The target was a type II toxin-antitoxin system RelE/ParE family toxin from Coriobacteriales.

Target sequence: MPAPRILPAAYEDILNIADYRIREVGPNSAETITNRLLDTSDLLEETPLIGPLHHDPALQSMGYRKLLCGHYVCIYRIVDDIPIVYRVFHESQNYTADFLWEM

Starting nanobody sequence: QVQLVETGGGLVQPGGSLRLSCTASGFNFGRYGMNWVRQAPGKGLEWLSGISYKGGYISYADSVKGRFTISRDNAKNTLYLQMNSLQPDDTAVYFCARELSGLIPGTLSTLYYWGQGTQVTVSS

This is the structural model for those sequences.
């Protein structure tokens, strides 16, 4: 199973989550959540289809899947048998329009 | 207990090379990004380079790009810095520092765990 690839935008999303947690809770909270997000991403190496197809019809038609990690969602899809993590959002964000716009 | 111990510093002539090592214990080394930072005499801290937990993302400060190479061996819990083409203004105490996660932001603000440092002196 190929290792998952975290795209630069998803890498930056995780960094921003960590920075938010440092400011609002503390460095231990940032450590905990970012380790869980990276562990969740690493699951895709062994179980690439663990996240269901995204519920939004436009995202689903393009093959995007979501994988939950607490209150965060990893948006990924499989391209040439490689799991690719495109973004990481908070579940309360209305990210679908923004994500489609960036395409 | 997070522990980071730097070794490999010393005196070297201009144009010379040194390889620094940082041995980690007290945590799962392969889960965290690692960084090198230096402090020249009478100066502030300068971030030099970082490497992500699996080595997939590597970043360098402009001042050391092309001369310094960061690497890691997760089986040995060791971080490395190969320093080539050393000049007198590379004289500093060199620290390794652990990130809060497997990623590397490229700043000092996320570095909470530091080694004691190793002295590098570049002089004729």

All structures and binding changes were predicted by computation, not measured.

The first candidate carried Ser101Tyr/Leu103Ser/Pro105Leu in the binder's CDR3 (numbering is sequential along each chain). Ser101 had touched target Thr34, Leu103 had nestled among target Tyr11, Ile14, Leu15 and Leu38, and Pro105 had rested on target Leu15. Predicted affinity was lower than that of the starting nanobody, which remained the working design. No reliable pose emerged. Losing leucine from a hydrophobic patch was a plausible cause, though the changes were not separated.

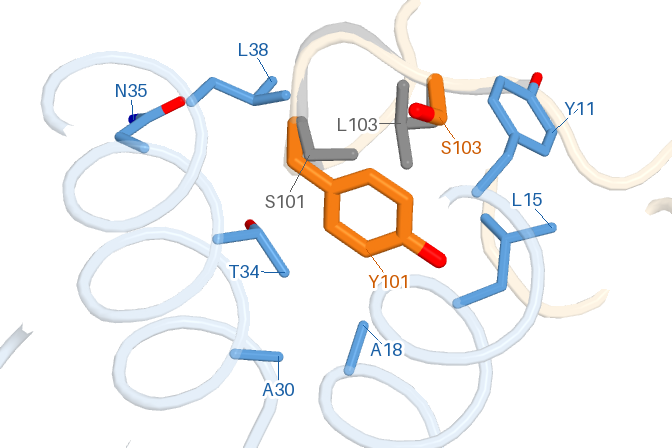
Leu103Ser and Ser101Tyr are overlaid on the earlier pose near target Tyr11, Leu15 and Thr34, with old side chains gray, new ones orange and target residues blue. Only one of the repeated predictions is pictured each time, with dashes for its possible hydrogen bonds; the text follows the consensus of the predictions, so the two can differ.

Tyr53Arg replaced a CDR2 tyrosine that hydrogen-bonded to target Asp42. The complex was predicted to be less stable, and the change was dropped. The arginine could not be placed with confidence, so a nearby opposite charge was apparently not enough in this background.

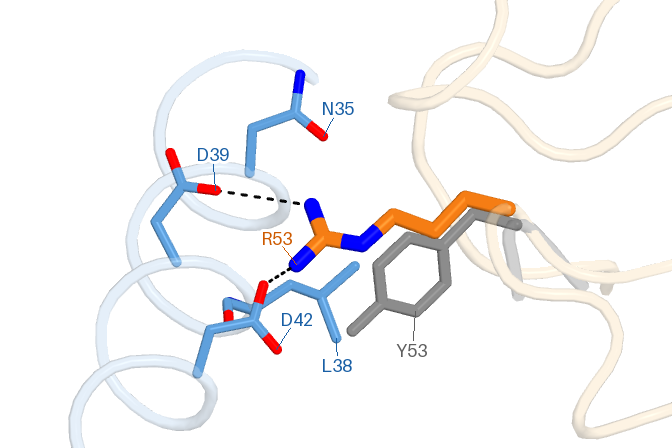
Tyr53Arg is shown beside target Leu38, Asp39 and Asp42.

Leu100Lys altered a CDR3 leucine lying against target Ile22, Pro27 and Glu31. Modelled affinity was compromised, and leucine stayed. The binding geometry was uncertain, but lysine may have brought a charge onto a largely nonpolar surface.

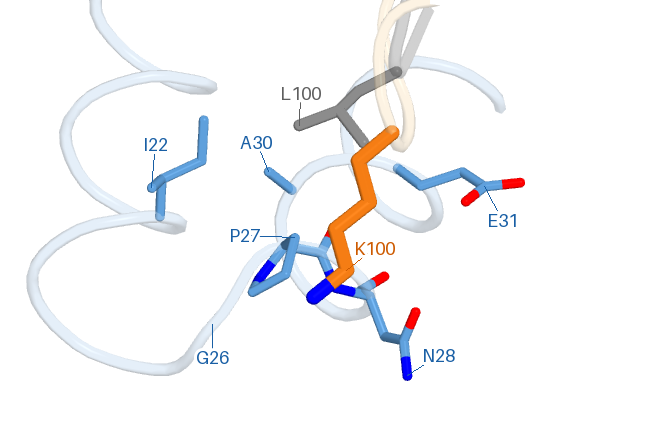
Leu100Lys is overlaid on the earlier pose near target Ile22, Pro27 and Glu31.

In Tyr57Met/Arg98Leu, the original CDR2 tyrosine had touched target Tyr11 and hydrogen-bonded to the backbone of target Ile6, while the CDR3 arginine had formed a salt bridge with target Glu31. The prediction was poorer binding, and the pair was discarded. There was no dependable pose, but neither new side chain could reproduce those polar bonds, which may have mattered.

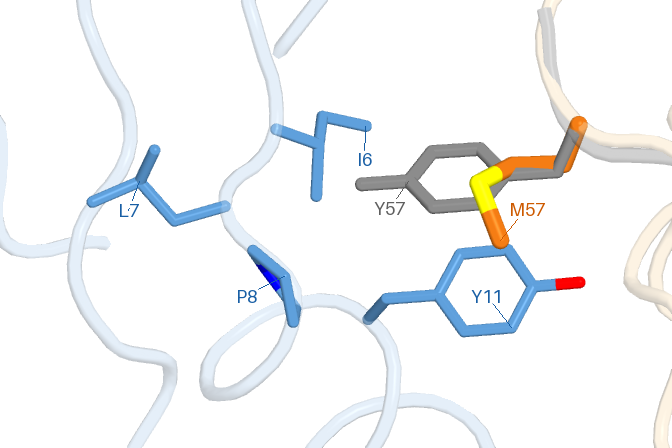
Tyr57Met is overlaid on the earlier pose near target Ile6 and Tyr11.

Leu100Phe/Ser101Gly changed the leucine beside target Ile22, Pro27 and Glu31 and the serine on target Thr34. Affinity was estimated to be close to that of the working design, which was retained. Although the new contacts were unresolved, phenylalanine may have preserved the hydrophobic character that lysine lacked.

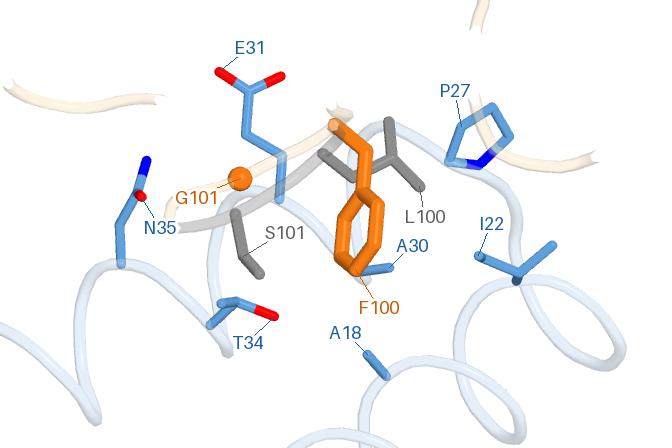
Leu100Phe and Ser101Gly are shown with target Ile22, Pro27, Glu31 and Thr34.

Lys54Arg exchanged a CDR2 lysine that formed a salt bridge with target Asp42. The computed effect on binding was neutral, so lysine stayed. Arginine kept the bridge, added another to target Glu45 and touched target Ala3. Extra ion pairs may yield little because charged groups must shed water to form them.

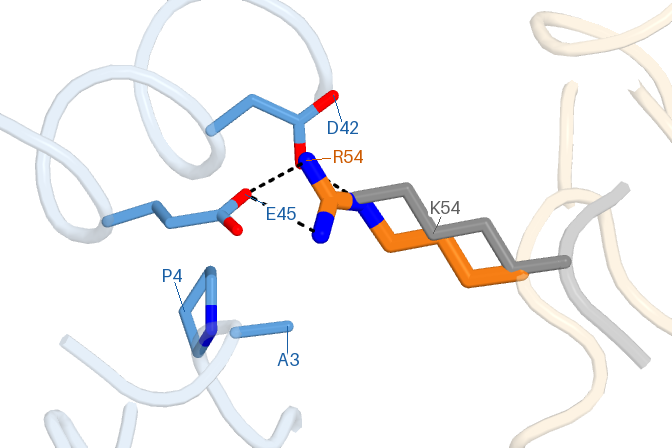
Lys54Arg is shown with target Ala3, Asp42 and Glu45.

Tyr53His/Tyr57Phe replaced the tyrosines hydrogen-bonded to target Asp42 and the target Ile6 backbone, respectively; the second also touched target Tyr11. Predicted affinity fell below that of the working design, and neither change was kept. No trustworthy pose was found. Both positions still held rings, suggesting that a lost hydroxyl group mattered.

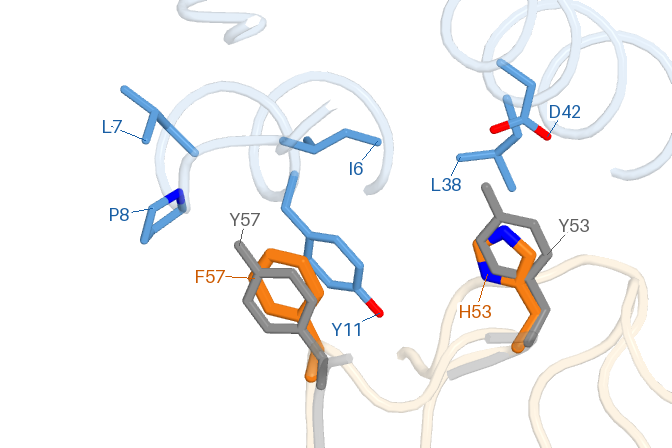
Tyr53His and Tyr57Phe are shown with target Ile6, Tyr11 and Asp42.

Ile104Val shortened a CDR3 residue whose backbone hydrogen-bonded to target Tyr11. The complex was expected to be as stable as before, and isoleucine remained. Valine made the same bond, consistent with a contact that depended on the main chain.

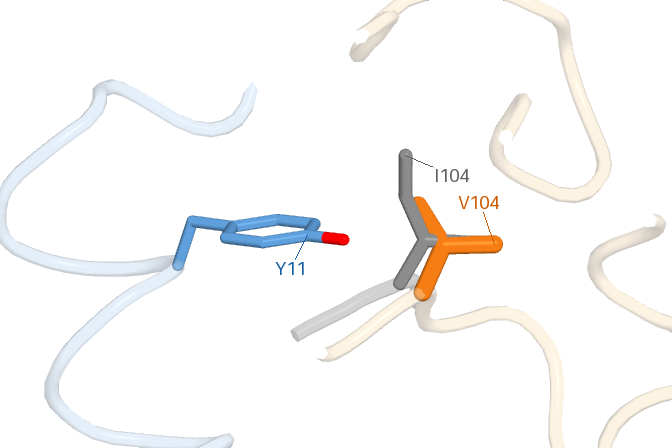
Ile104Val is shown beside target Tyr11.

Tyr32Glu/Arg98Lys changed two partners of target Glu31. Binder Tyr32, in CDR1, had leaned on it and hydrogen-bonded to both it and target Asn35, while binder Arg98 had paired with its charge. Computed affinity was impaired, and the candidate was set aside. Its pose was uncertain, but placing glutamate near glutamate could have caused repulsion.

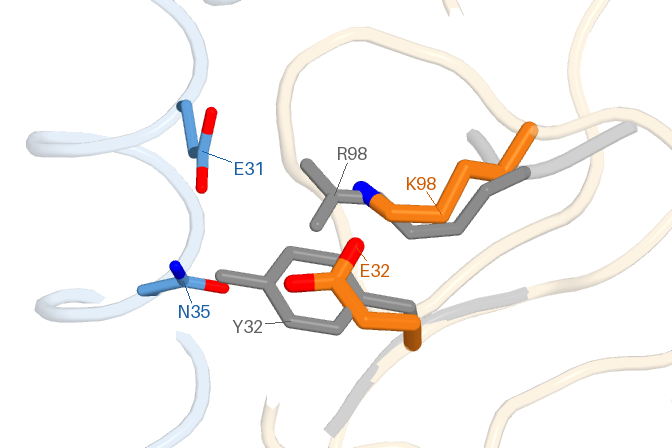
Tyr32Glu and Arg98Lys are overlaid on the earlier pose near target Glu31 and Asn35.

Pro105Tyr replaced the CDR3 proline resting on target Leu15. The prediction was improved binding, and this became the working design. Tyrosine kept that contact and reached target Ala18, while binder Leu103 gained contact with target Thr34. The larger ring probably covered more of the nonpolar helix face.

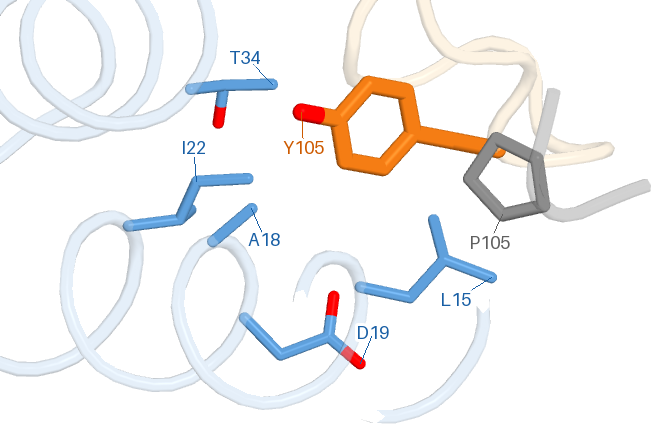
Pro105Tyr is shown with target Leu15, Ala18 and Ile22.

Ser101Arg changed the small residue against target Thr34. Affinity was estimated to be far lower than that of the working design, so serine stayed. No reliable pose emerged. Crowding was a reasonable inference, since glycine here had been part of a tolerated candidate and tyrosine part of an unfavorable one.

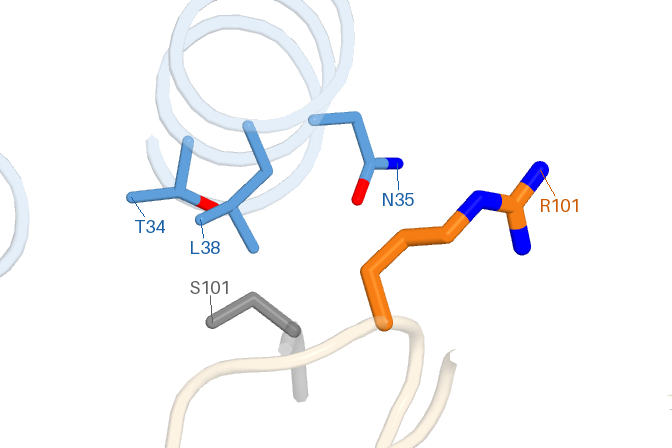
Ser101Arg is shown with target Thr34, Asn35 and Leu38.

Ser52Phe/Tyr53Arg altered neighbors in CDR2. The serine had no persistent target contact, while the tyrosine touched target Leu38 and hydrogen-bonded to target Asp42. The modelled effect on binding was positive, and both changes entered the working design. Phe52 settled against target Tyr11 and Leu38, and binder Tyr57 reached target Pro8. Arg53 formed salt bridges with target Asp39 and Asp42, lay along target Leu38 and hydrogen-bonded to its backbone. Because Tyr53Arg alone had fared worse, its value seemed to depend on context, here perhaps binder Phe52 or Tyr105.

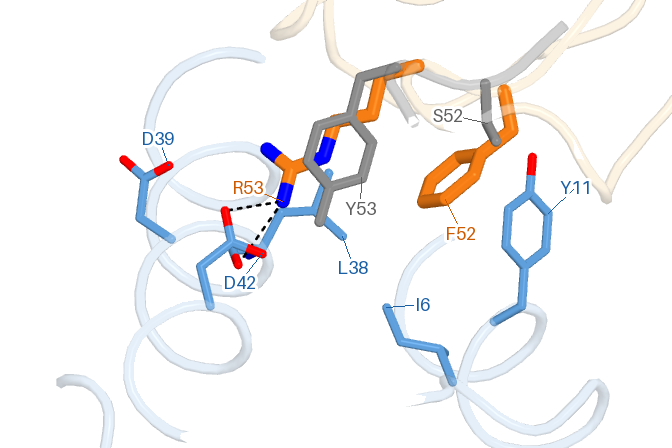
Ser52Phe and Tyr53Arg are shown with target Tyr11, Leu38, Asp39 and Asp42.

Ile104Pro replaced the residue whose backbone bonded to target Tyr11. Predicted affinity was about the same, and the change was not adopted. Proline, which has no amide hydrogen, lost that bond and only grazed target Leu15. Binder Tyr32 and Arg53 lost hydrogen bonds to target Glu31 and Leu38, respectively, and binder Tyr57 left target Pro8. A new hydrogen bond from binder Tyr105 to target Thr34, or a stiffer loop, may have compensated.

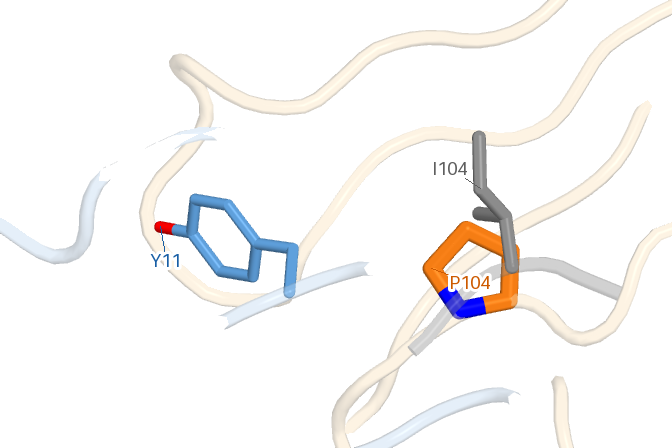
Ile104Pro is shown beside target Tyr11.

Gly30Ser/Thr107Ser changed residues in CDR1 and CDR3 that had no lasting contact with the target. The complex was predicted to be more stable, and both changes were carried forward. Neither serine engaged the target consistently, so the contacts did not explain the gain.

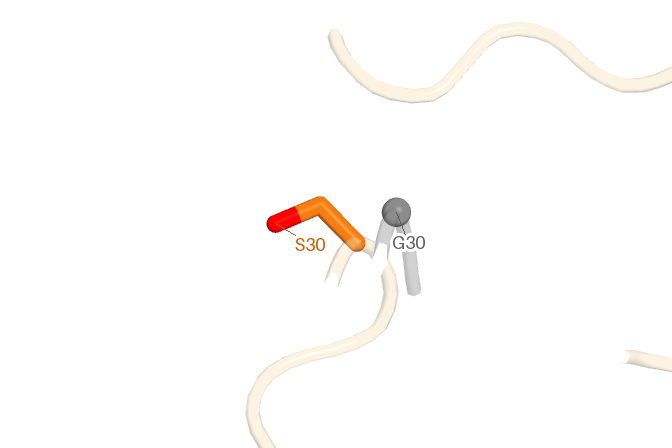
Gly30Ser is shown with no target residue close enough to draw.

Tyr32Leu/Tyr57Ala removed two rings. The first had touched and hydrogen-bonded to target Glu31; the second had lain against target Pro8 and Tyr11 and bonded to the target Ile6 backbone. Modelled affinity was severely compromised, and both tyrosines stayed. With no dependable pose, the combined loss of packing and hydrogen bonding was only a likely explanation.

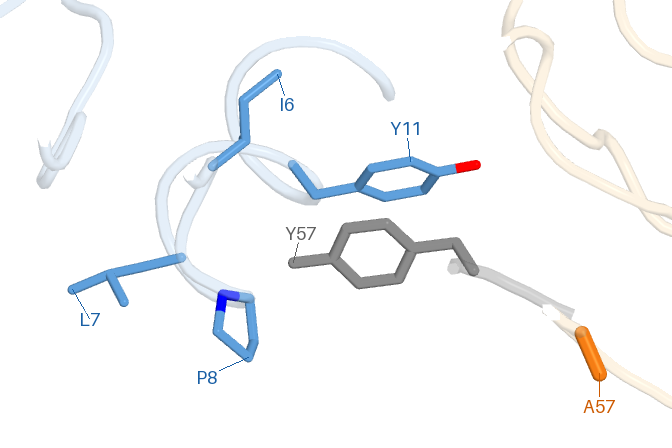
Tyr57Ala is overlaid on the earlier pose near target Ile6, Pro8 and Tyr11.

Leu100Ile/Leu103Phe/Ile104Ala reshaped CDR3. Leu100 had touched target Ile22, Pro27 and Glu31; Leu103 had contacted target Tyr11, Ile14, Leu15, Thr34 and Leu38; and Ile104 had bonded to target Tyr11. The prediction was much poorer binding, and the candidate was discarded. Ile100 retained only target Ile22, Phe103 traded target Leu15 and Thr34 for Ile6, and Ala104 made no regular contact. Binder Phe52 also left target Leu38, and binder Gly102 lost a backbone hydrogen bond to target Asn35. This surface appeared to require a matching shape as well as hydrophobicity.

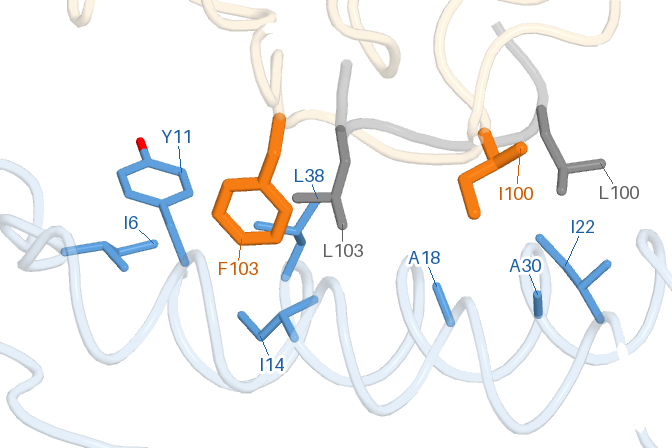
Leu100Ile and Leu103Phe are shown with target Ile6, Tyr11, Ile14, Ile22 and Leu38.

Arg53Tyr/Ile104Pro/Tyr112Glu replaced the arginine engaging target Leu38, Asp39 and Asp42, the isoleucine bonded to target Tyr11, and a CDR3 tyrosine on target Pro27. Affinity was estimated to be far below that of the working design, which was retained. Tyr53 touched target Leu38 and hydrogen-bonded to target Asp42, Pro104 skimmed target Tyr11 and Leu15, and Glu112 had no stable partner. Binder Tyr32 and Leu100 lost contact with target Glu31 and Ile22, respectively. Since Ile104Pro alone had been neutral, the lost salt bridges or the change at 112 were likelier causes.

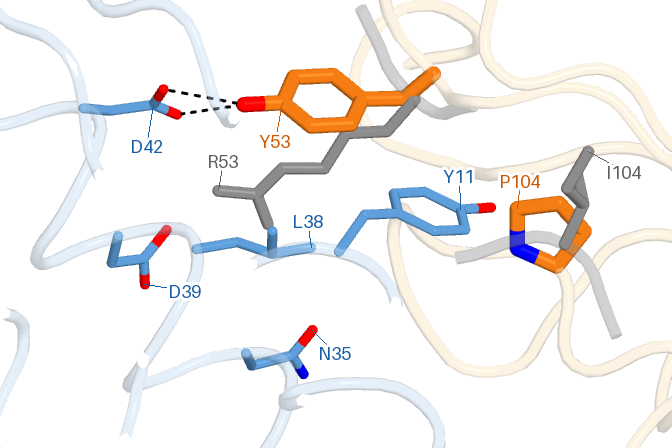
Arg53Tyr and Ile104Pro are shown with target Tyr11, Leu38, Asp39 and Asp42.

Gly33Ala/Phe52Ser/Ile104Pro changed a CDR1 glycine without persistent contacts, the phenylalanine on target Tyr11 and Leu38, and the isoleucine bonded to target Tyr11. The computed effect on binding was strongly positive, and this became the working design. Ala33 and Ser52 made no lasting contacts, and Pro104 merely brushed target Leu15. Elsewhere, binder Tyr57 gained target Leu15 but lost its bond to target Ile6, binder Ser101 reached target Glu31 as binder Tyr32 left it, and binder Tyr105 reached target Ile22. The loops may have settled into a better fit, but no single change could be credited.

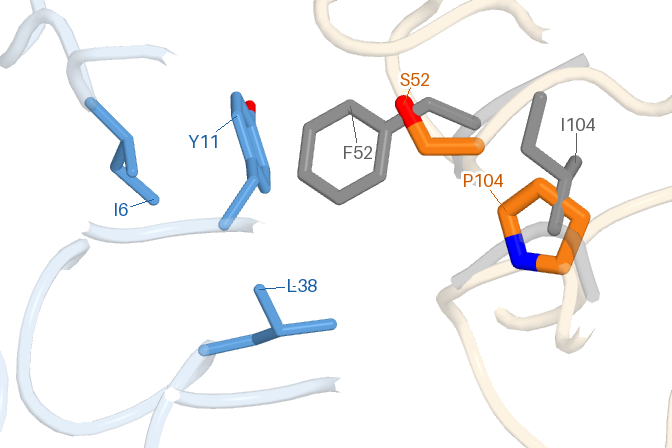
Phe52Ser and Ile104Pro are shown with target Ile6, Tyr11 and Leu38.

That candidate was the best overall. It differed from the start by Gly30Ser/Gly33Ala/Tyr53Arg/Ile104Pro/Pro105Tyr/Thr107Ser and was predicted to bind far better, through a confidently modelled interface.

Final sequence: QVQLVETGGGLVQPGGSLRLSCTASGFNFSRYAMNWVRQAPGKGLEWLSGISRKGGYISYADSVKGRFTISRDNAKNTLYLQMNSLQPDDTAVYFCARELSGLPYGSLSTLYYWGQGTQVTVSS

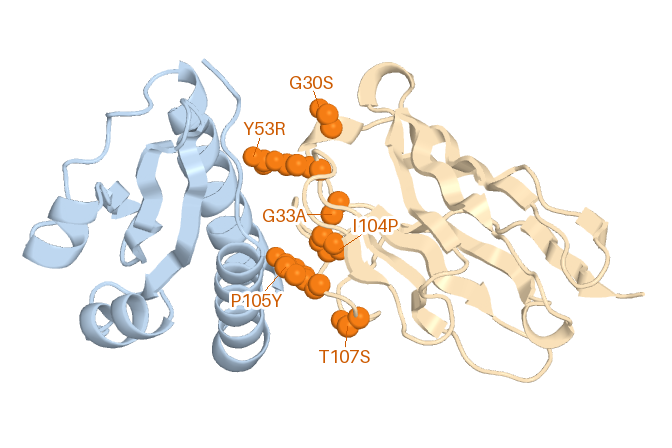
The final complex is shown with the target pale blue, the binder pale orange and the side chains that differ from the start as orange spheres.

The predictions favored a binder whose CDR3 fitted closely against the target's helices: leucine at 103 on target Tyr11, Ile14, Leu15 and Thr34, and a nonpolar residue such as leucine at 100 on target Pro27 and Glu31. Tyrosine at 105, the only change to help in isolation, ultimately covered target Leu15, Ala18, Ile22, Ala30 and Thr34, hydrogen-bonding to that threonine and to the Ala30 backbone. A small residue suited binder position 101, beside the backbone bond from binder Gly102 to target Asn35. Outside CDR3, binder Tyr57 lay on target Tyr11 and Leu15, while the positive charges of binder Arg31, Arg53 and Lys54 met target Asp39 and Asp42. Binder Arg53 and Pro104 were favored only in combination with other changes.

The predictions disfavored lysine at binder position 100 and arginine at 101. With less certainty, because the changes came in groups, they also argued against replacing binder Leu103, Tyr57, Tyr32, Arg98 or Tyr112.